The starting design is a nanobody modelled against a DUF2190 family protein.

Target sequence: MPFIRDASFDAALGDVNDGTRIDICSQEPTTYAEATSTYTLGNKTGLTVGAPADRSPSGRKVTVPAITDGSVTGTGTATHWALTNGTDTLYATGALASSQGVTSGNTFTLDAIDIGIADAA

Starting nanobody: EVQLVESGGGLVQAGGSLRLFCAASGFTLSASIMAWLRQAPGKRREWVALILPDDRTHYAKSVKDRFTISRDNAKNTVSLQMNSLKPEDTAIYFCAKIGSSQRGPEDSWGQGTQVTVSS

Backbone model:
Amino acid sequence: MPFIRDASFDAALGDVNDGTRIDICSQEPTTYAEATSTYTLGNKTGLTVGAPADRSPSGRKVTVPAITDGSVTGTGTATHWALTNGTDTLYATGALASSQGVTSGNTFTLDAIDIGIADAA
Amino acid sequence: EVQLVESGGGLVQAGGSLRLFCAASGFTLSASIMAWLRQAPGKRREWVALILPDDRTHYAKSVKDRFTISRDNAKNTVSLQMNSLKPEDTAIYFCAKIGSSQRGPEDSWGQGTQVTVSS
Repeated sequence: MPFIRDASFDAALGDVNDGTRIDICSQEPTTYAEATSTYTLGNKTGLTVGAPADRSPSGRKVTVPAITDGSVTGTGTATHWALTNGTDTLYATGALASSQGVTSGNTFTLDAIDIGIADAA
Repeated sequence: EVQLVESGGGLVQAGGSLRLFCAASGFTLSASIMAWLRQAPGKRREWVALILPDDRTHYAKSVKDRFTISRDNAKNTVSLQMNSLKPEDTAIYFCAKIGSSQRGPEDSWGQGTQVTVSS
């Protein structure tokens, strides 16, 4: 049995696991307000981020599920995503794999997002 | 491009203290989840401490109450204050940016800094 990973690392990933809202943004937000208001072009709420799990080939992660029905609230070019609790906390951001032009009133999709660190091979 | 450069390692007597620094560039430190990990000879890499964008911190049980992670966003640095050091804390210590990925490489860490605690 490998040396047991300290449960506190999973607790830190569990804080990210508490995220319930993802936004697509016109630029990288650095605050909750930037993520959910200033830069947001759309969102999906009510997310269940998966519990901490092993990352293949190594490391630990949480997974934001794929989004199939996100609501576009502003017209523009989305370049980033942001994970928040929908009230006051920014957990994580990242660049979209490619920028995505969106039009208010439409929907958006996102592939699943892994948040975590991989070991070196 | 993301760059992380660790410094501050060295040789220290058991019971002593050491402060590690991580110079970060190429990304927005204040929006990132940052961590310290370590790898002792012959052992798997293990996490040590983690800091979230809202400055909440988490620690491995083996270092809790002895180590403190902190971040100075103005200086783009992450620090690890290590107190009450023990021989079992001997390892290469790595600063890491926790990655997130839809595509391509997301994880980043530096080359590491050696900490050796003598008995």

Every structure and outcome here is computed, not measured. Residues are numbered sequentially along each chain, not by an antibody scheme.

The nanobody's CDR3 loop lies along a target strand, with Gly99 and Ser101 pairing backbone to backbone with the target's Gly116 and Asp114. Binder Ile98 and Trp109 rest on target Ile117, and binder Asp107 forms a salt bridge with target Arg55. CDR2 and framework Trp47 cover the target's helical stretch from Ser8 to Asp15.

The first candidate combines G99T and R103G and ranks about level with the start. Binder Thr99 keeps the backbone pairing with target Gly116 and adds a side-chain hydrogen bond to it, while Gly103 gives up the arginine's contact with target Ala97. Gain and loss may cancel. Only a candidate that ranks higher is carried forward, so the start remains the running best.

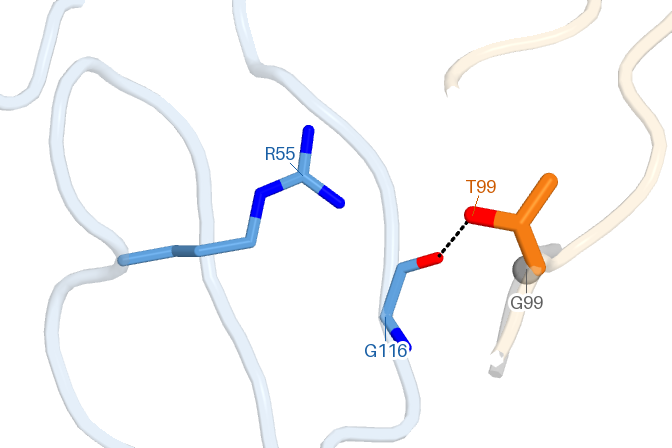
G99T beside target Arg55 and Gly116, with the old side chain gray, the new one orange and target residues blue. Each close-up shows one of several predicted models, with close polar atoms joined by dashes; the discussion ignores those that don't recur across predictions.

The CDR1 replacement I33W leaves the ranking essentially unchanged. Isoleucine only grazes the target, whereas tryptophan reaches its Ala12, Leu13 and Val16 and hydrogen-bonds to its Tyr91 backbone. Binder Pro53 and Trp109 lose contacts, however, so accommodating the ring may cost what it gains.

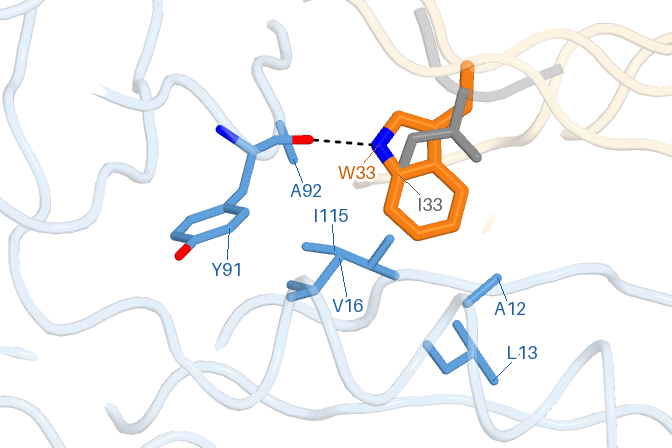
I33W among target Ala12, Leu13, Val16 and Tyr91.

S30D, also in CDR1, ranks about the same. Aspartate settles against target Thr30, which serine hardly reaches, but binder Asp107 no longer packs against target Ala118.

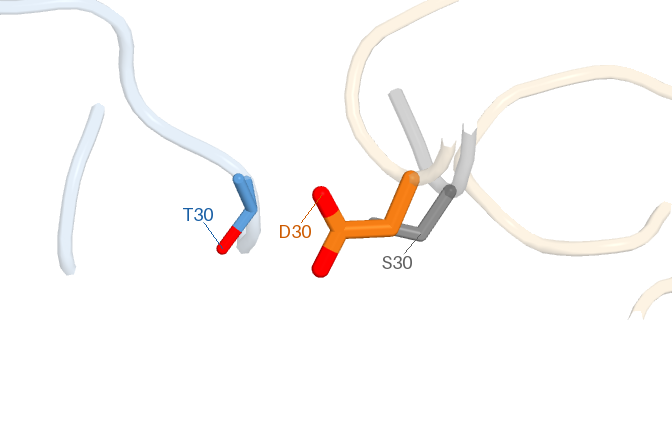
S30D next to target Thr30.

Together, Q102E and D107E roughly tie with the running best. Binder Gln102 and Asp107 hydrogen-bond to the target backbone at Asp111 and Ala118, respectively. Neither glutamate can be placed reliably, so the tie is weak evidence that they are tolerated.

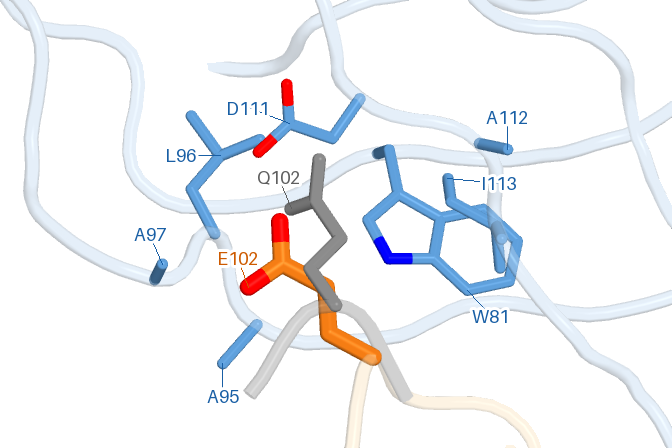
Q102E near target Ala97, Asp111 and Ile113.

D107T makes no appreciable difference to the ranking. Threonine stays against target Ile117 but loses the salt bridge to Arg55 and the bond to Ala118. These polar contacts therefore seem less important than they look.

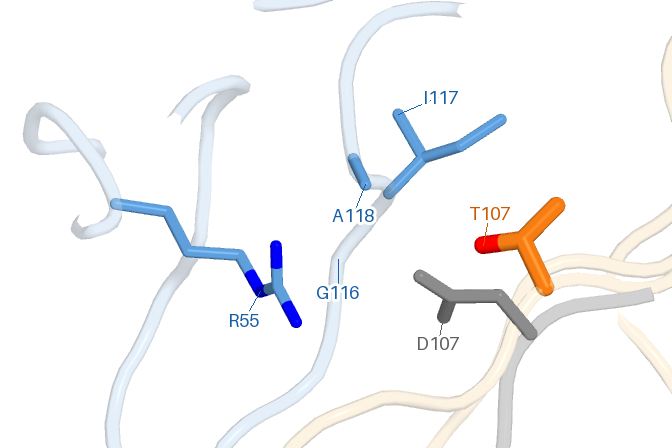
D107T with target Arg55, Ile117 and Ala118.

The candidate carrying D54Y and S100A ranks higher and becomes the running best. In CDR2, Tyr54 leaves target Thr89 and merely brushes Asp88 and Leu90. In CDR3, Ala100 still sits against target Trp81 and Ile115, without serine's hydrogen bond to the Thr93 backbone. Alanine may suit these nonpolar neighbours, but the contacts show no clear gain, and neither replacement can be credited alone.

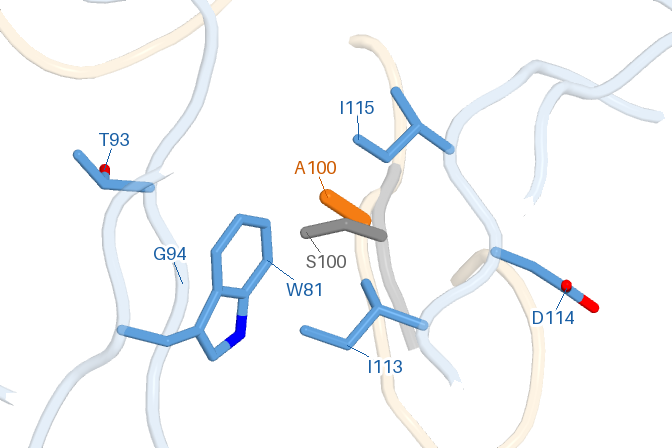
S100A beside target Trp81, Thr93 and Ile115.

Q102K ranks far lower. In the running best, the glutamine hydrogen-bonds to the target backbone at Ala97 and Asp111 and lies against Ile113, whereas the lysine's position is uncertain. An amide can both donate and accept hydrogen bonds, and a longer, positively charged side chain that only donates may be a poor substitute here.

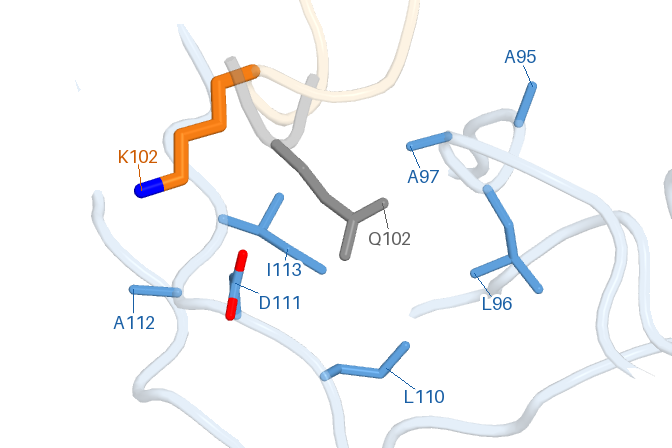
Q102K near target Ala97, Asp111 and Ile113.

With Y54E and P105G, the design ranks higher, and both replacements are kept. Binder Glu54 exchanges tyrosine's glancing contacts for packing against target Thr31 and a hydrogen bond to the Leu90 backbone. Binder Gly105 loses most of proline's contact with target Arg55, Asp114 and Gly116. A better seated CDR2 or a more flexible CDR3 could be responsible.

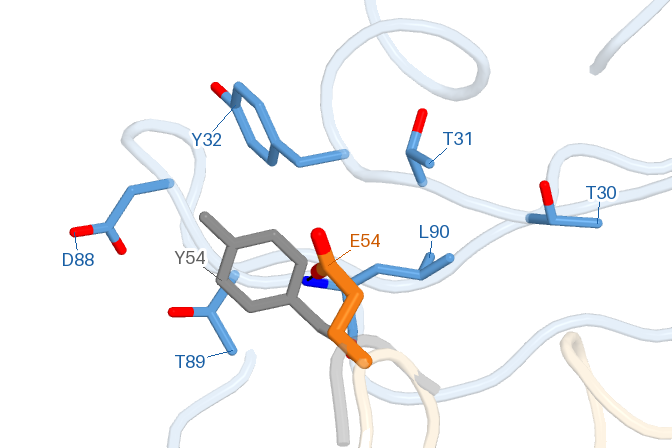
Y54E among target Thr31, Asp88, Thr89 and Leu90.

A100F lowers the ranking. Alanine now contacts only target Trp81, while phenylalanine also reaches Thr93, Gly94, Ile113 and Ile115. More contact need not mean a better fit: the ring may crowd the space between these target strands.

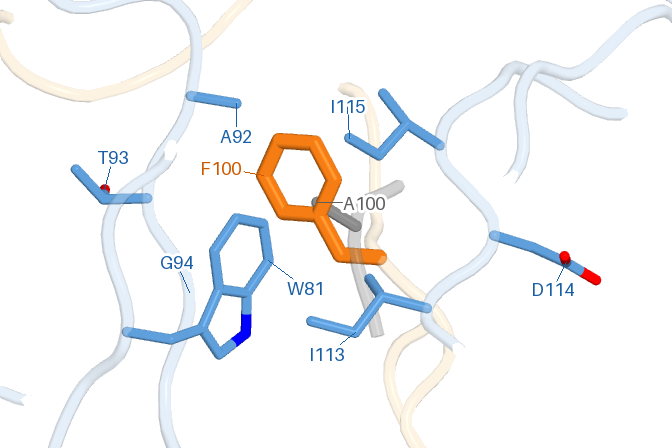
A100F with target Trp81, Thr93, Gly94, Ile113 and Ile115.

E106D ranks higher and joins the running best. Neither acid makes a lasting contact with the target, but binder Ile98 gains packing against target Ile115, and binder Trp109 gains a hydrogen bond to the target's Ala118 backbone. The shorter side chain presumably acts indirectly, through the shape of CDR3.

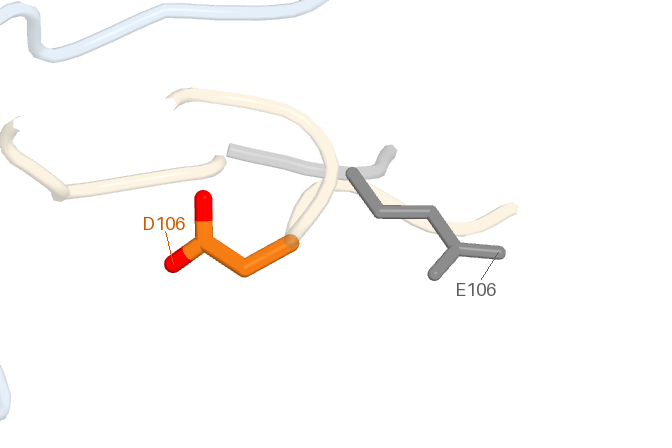
E106D, with no target residue close enough to be drawn.

Pairing G99E with R103A sends the ranking far lower. Binder Glu99 retains the backbone bond to target Gly116, but Ala103 lets go of target Ala97, and the contacts just gained by binder Ile98 and Trp109 disappear. Since losing Arg103 was tolerated earlier, suspicion falls on the glutamate, although it is not tested alone.

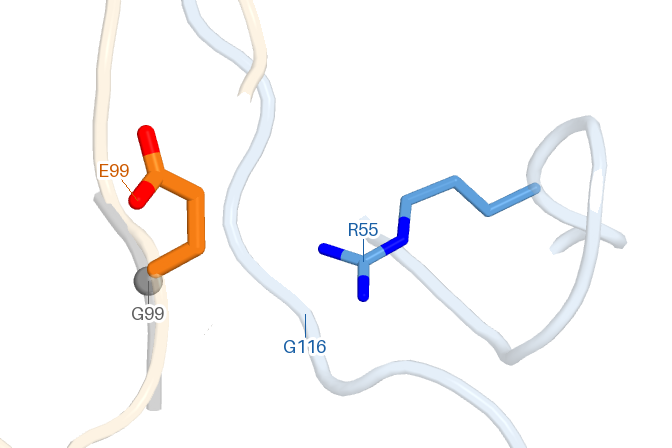
G99E beside target Arg55 and Gly116.

The combination of A100Y and Q102K also ranks far lower. Binder Tyr100 spreads from target Trp81 onto the neighbouring strands, while Lys102 loses glutamine's bonds to the target backbone. The pairing of binder Gly99 with target Gly116 breaks too. The result agrees with the separate penalties for an aromatic ring and a lysine at these positions.

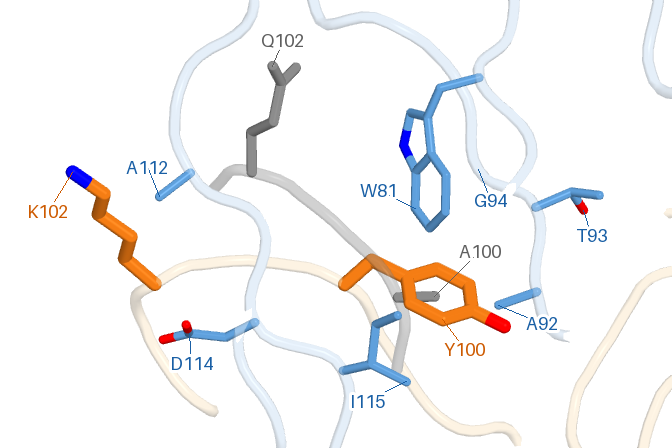
A100Y and Q102K near target Trp81, Thr93, Asp114 and Ile115.

A candidate with A31G and A100N ranks far below the running best. Binder Gly31 keeps its backbone bond to target Thr93 but loses alanine's contact with Glu28. Binder Asn100, like alanine, contacts only target Trp81. A looser CDR1 or an amide without a partner could explain the drop, and the two cannot be separated.

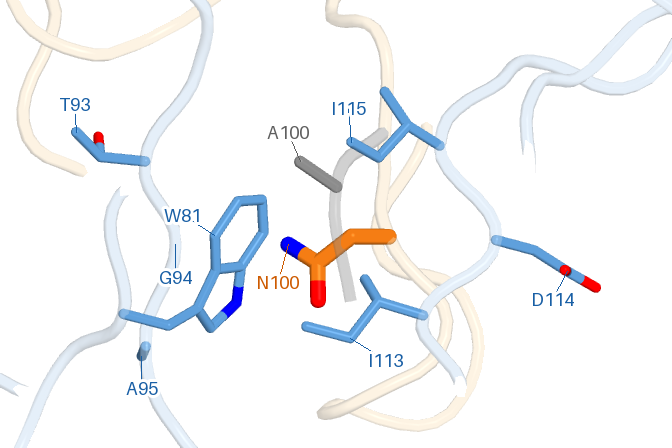
A100N beside target Trp81, Thr93 and Ile115.

On its own, G99S ranks lower. The backbone bond to target Gly116 survives, but binder Ile98 loses target Ile115, as it does in the candidate with Glu99. A side chain here may shift the paired strands, though the earlier tie with threonine suggests that any cost depends on the residue and its context.

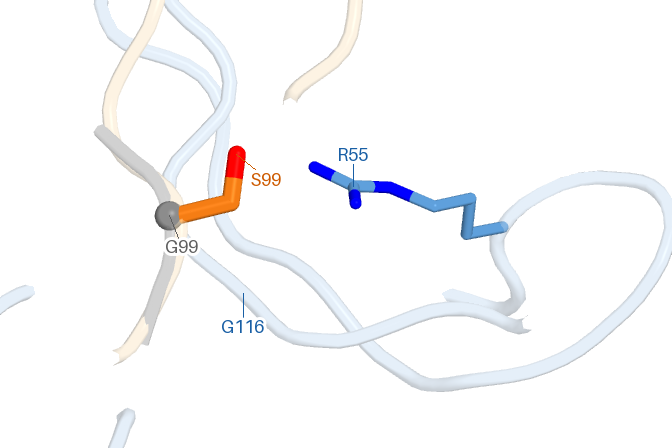
G99S next to target Arg55 and Gly116.

A100T ranks higher and is carried forward. Threonine keeps alanine's packing against target Trp81, adds Ile115, and hydrogen-bonds to the Thr93 backbone, while its own backbone bonds to Trp81. Nearby, binder Gln102 gains a backbone pairing with target Ala95 as binder Ser101 loses its pairing with target Asp114. Threonine's hydroxyl and methyl groups appear to serve both the polar and nonpolar parts of this site without the bulk of a ring.

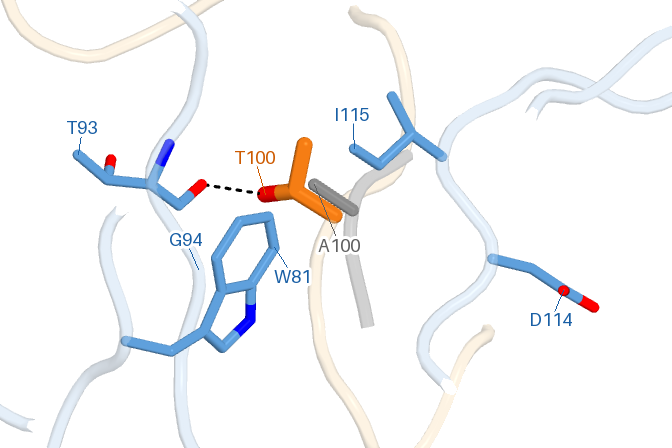
A100T among target Trp81, Thr93 and Ile115.

L52I with D106Q ranks far lower. Binder Ile52 meets target Tyr91 more fully than leucine does, and Gln106, like aspartate, has no stable partner on the target. Farther away, framework Leu37 loses target Ile4, and framework Arg45 loses its backbone pairing with target Arg5. The nanobody may have shifted, but either replacement could be the cause.

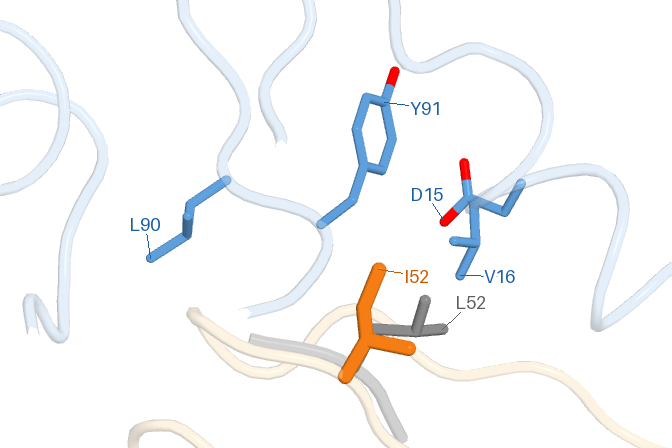
L52I near target Asp15, Val16 and Tyr91.

The best design overall carries D54E, S100T, P105G and E106D relative to the start. It ranks far higher than the starting nanobody, and its interface is predicted with confidence.

Final nanobody: EVQLVESGGGLVQAGGSLRLFCAASGFTLSASIMAWLRQAPGKRREWVALILPEDRTHYAKSVKDRFTISRDNAKNTVSLQMNSLKPEDTAIYFCAKIGTSQRGGDDSWGQGTQVTVSS

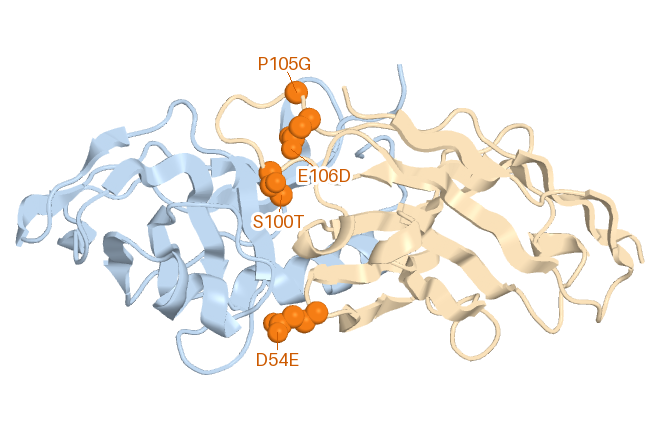
The final complex, with the target pale blue, the binder pale orange and the side chains that differ from the start shown as orange spheres.

Against this target, the predictions favor a binder whose CDR3 follows the target strand from Ile113 to Ile117. Hydrophobic Ile98 and Trp109 on the binder cover target Ile117, and Gly99 supplies backbone pairing. Binder position 100 does best with threonine, compact and able both to pack and to hydrogen-bond, while glutamine at 102 engages exposed target backbone. On the target's helix, binder Trp47 and Leu50 provide nonpolar contact, and binder Arg56 pairs with target Asp15, although none of these is varied.

The predictions also favor aspartate at binder position 106, despite its lack of direct contact, and Glu54 with Gly105 as a pair. They argue against aromatic rings at 100, lysine at 102, and serine or probably glutamate at 99.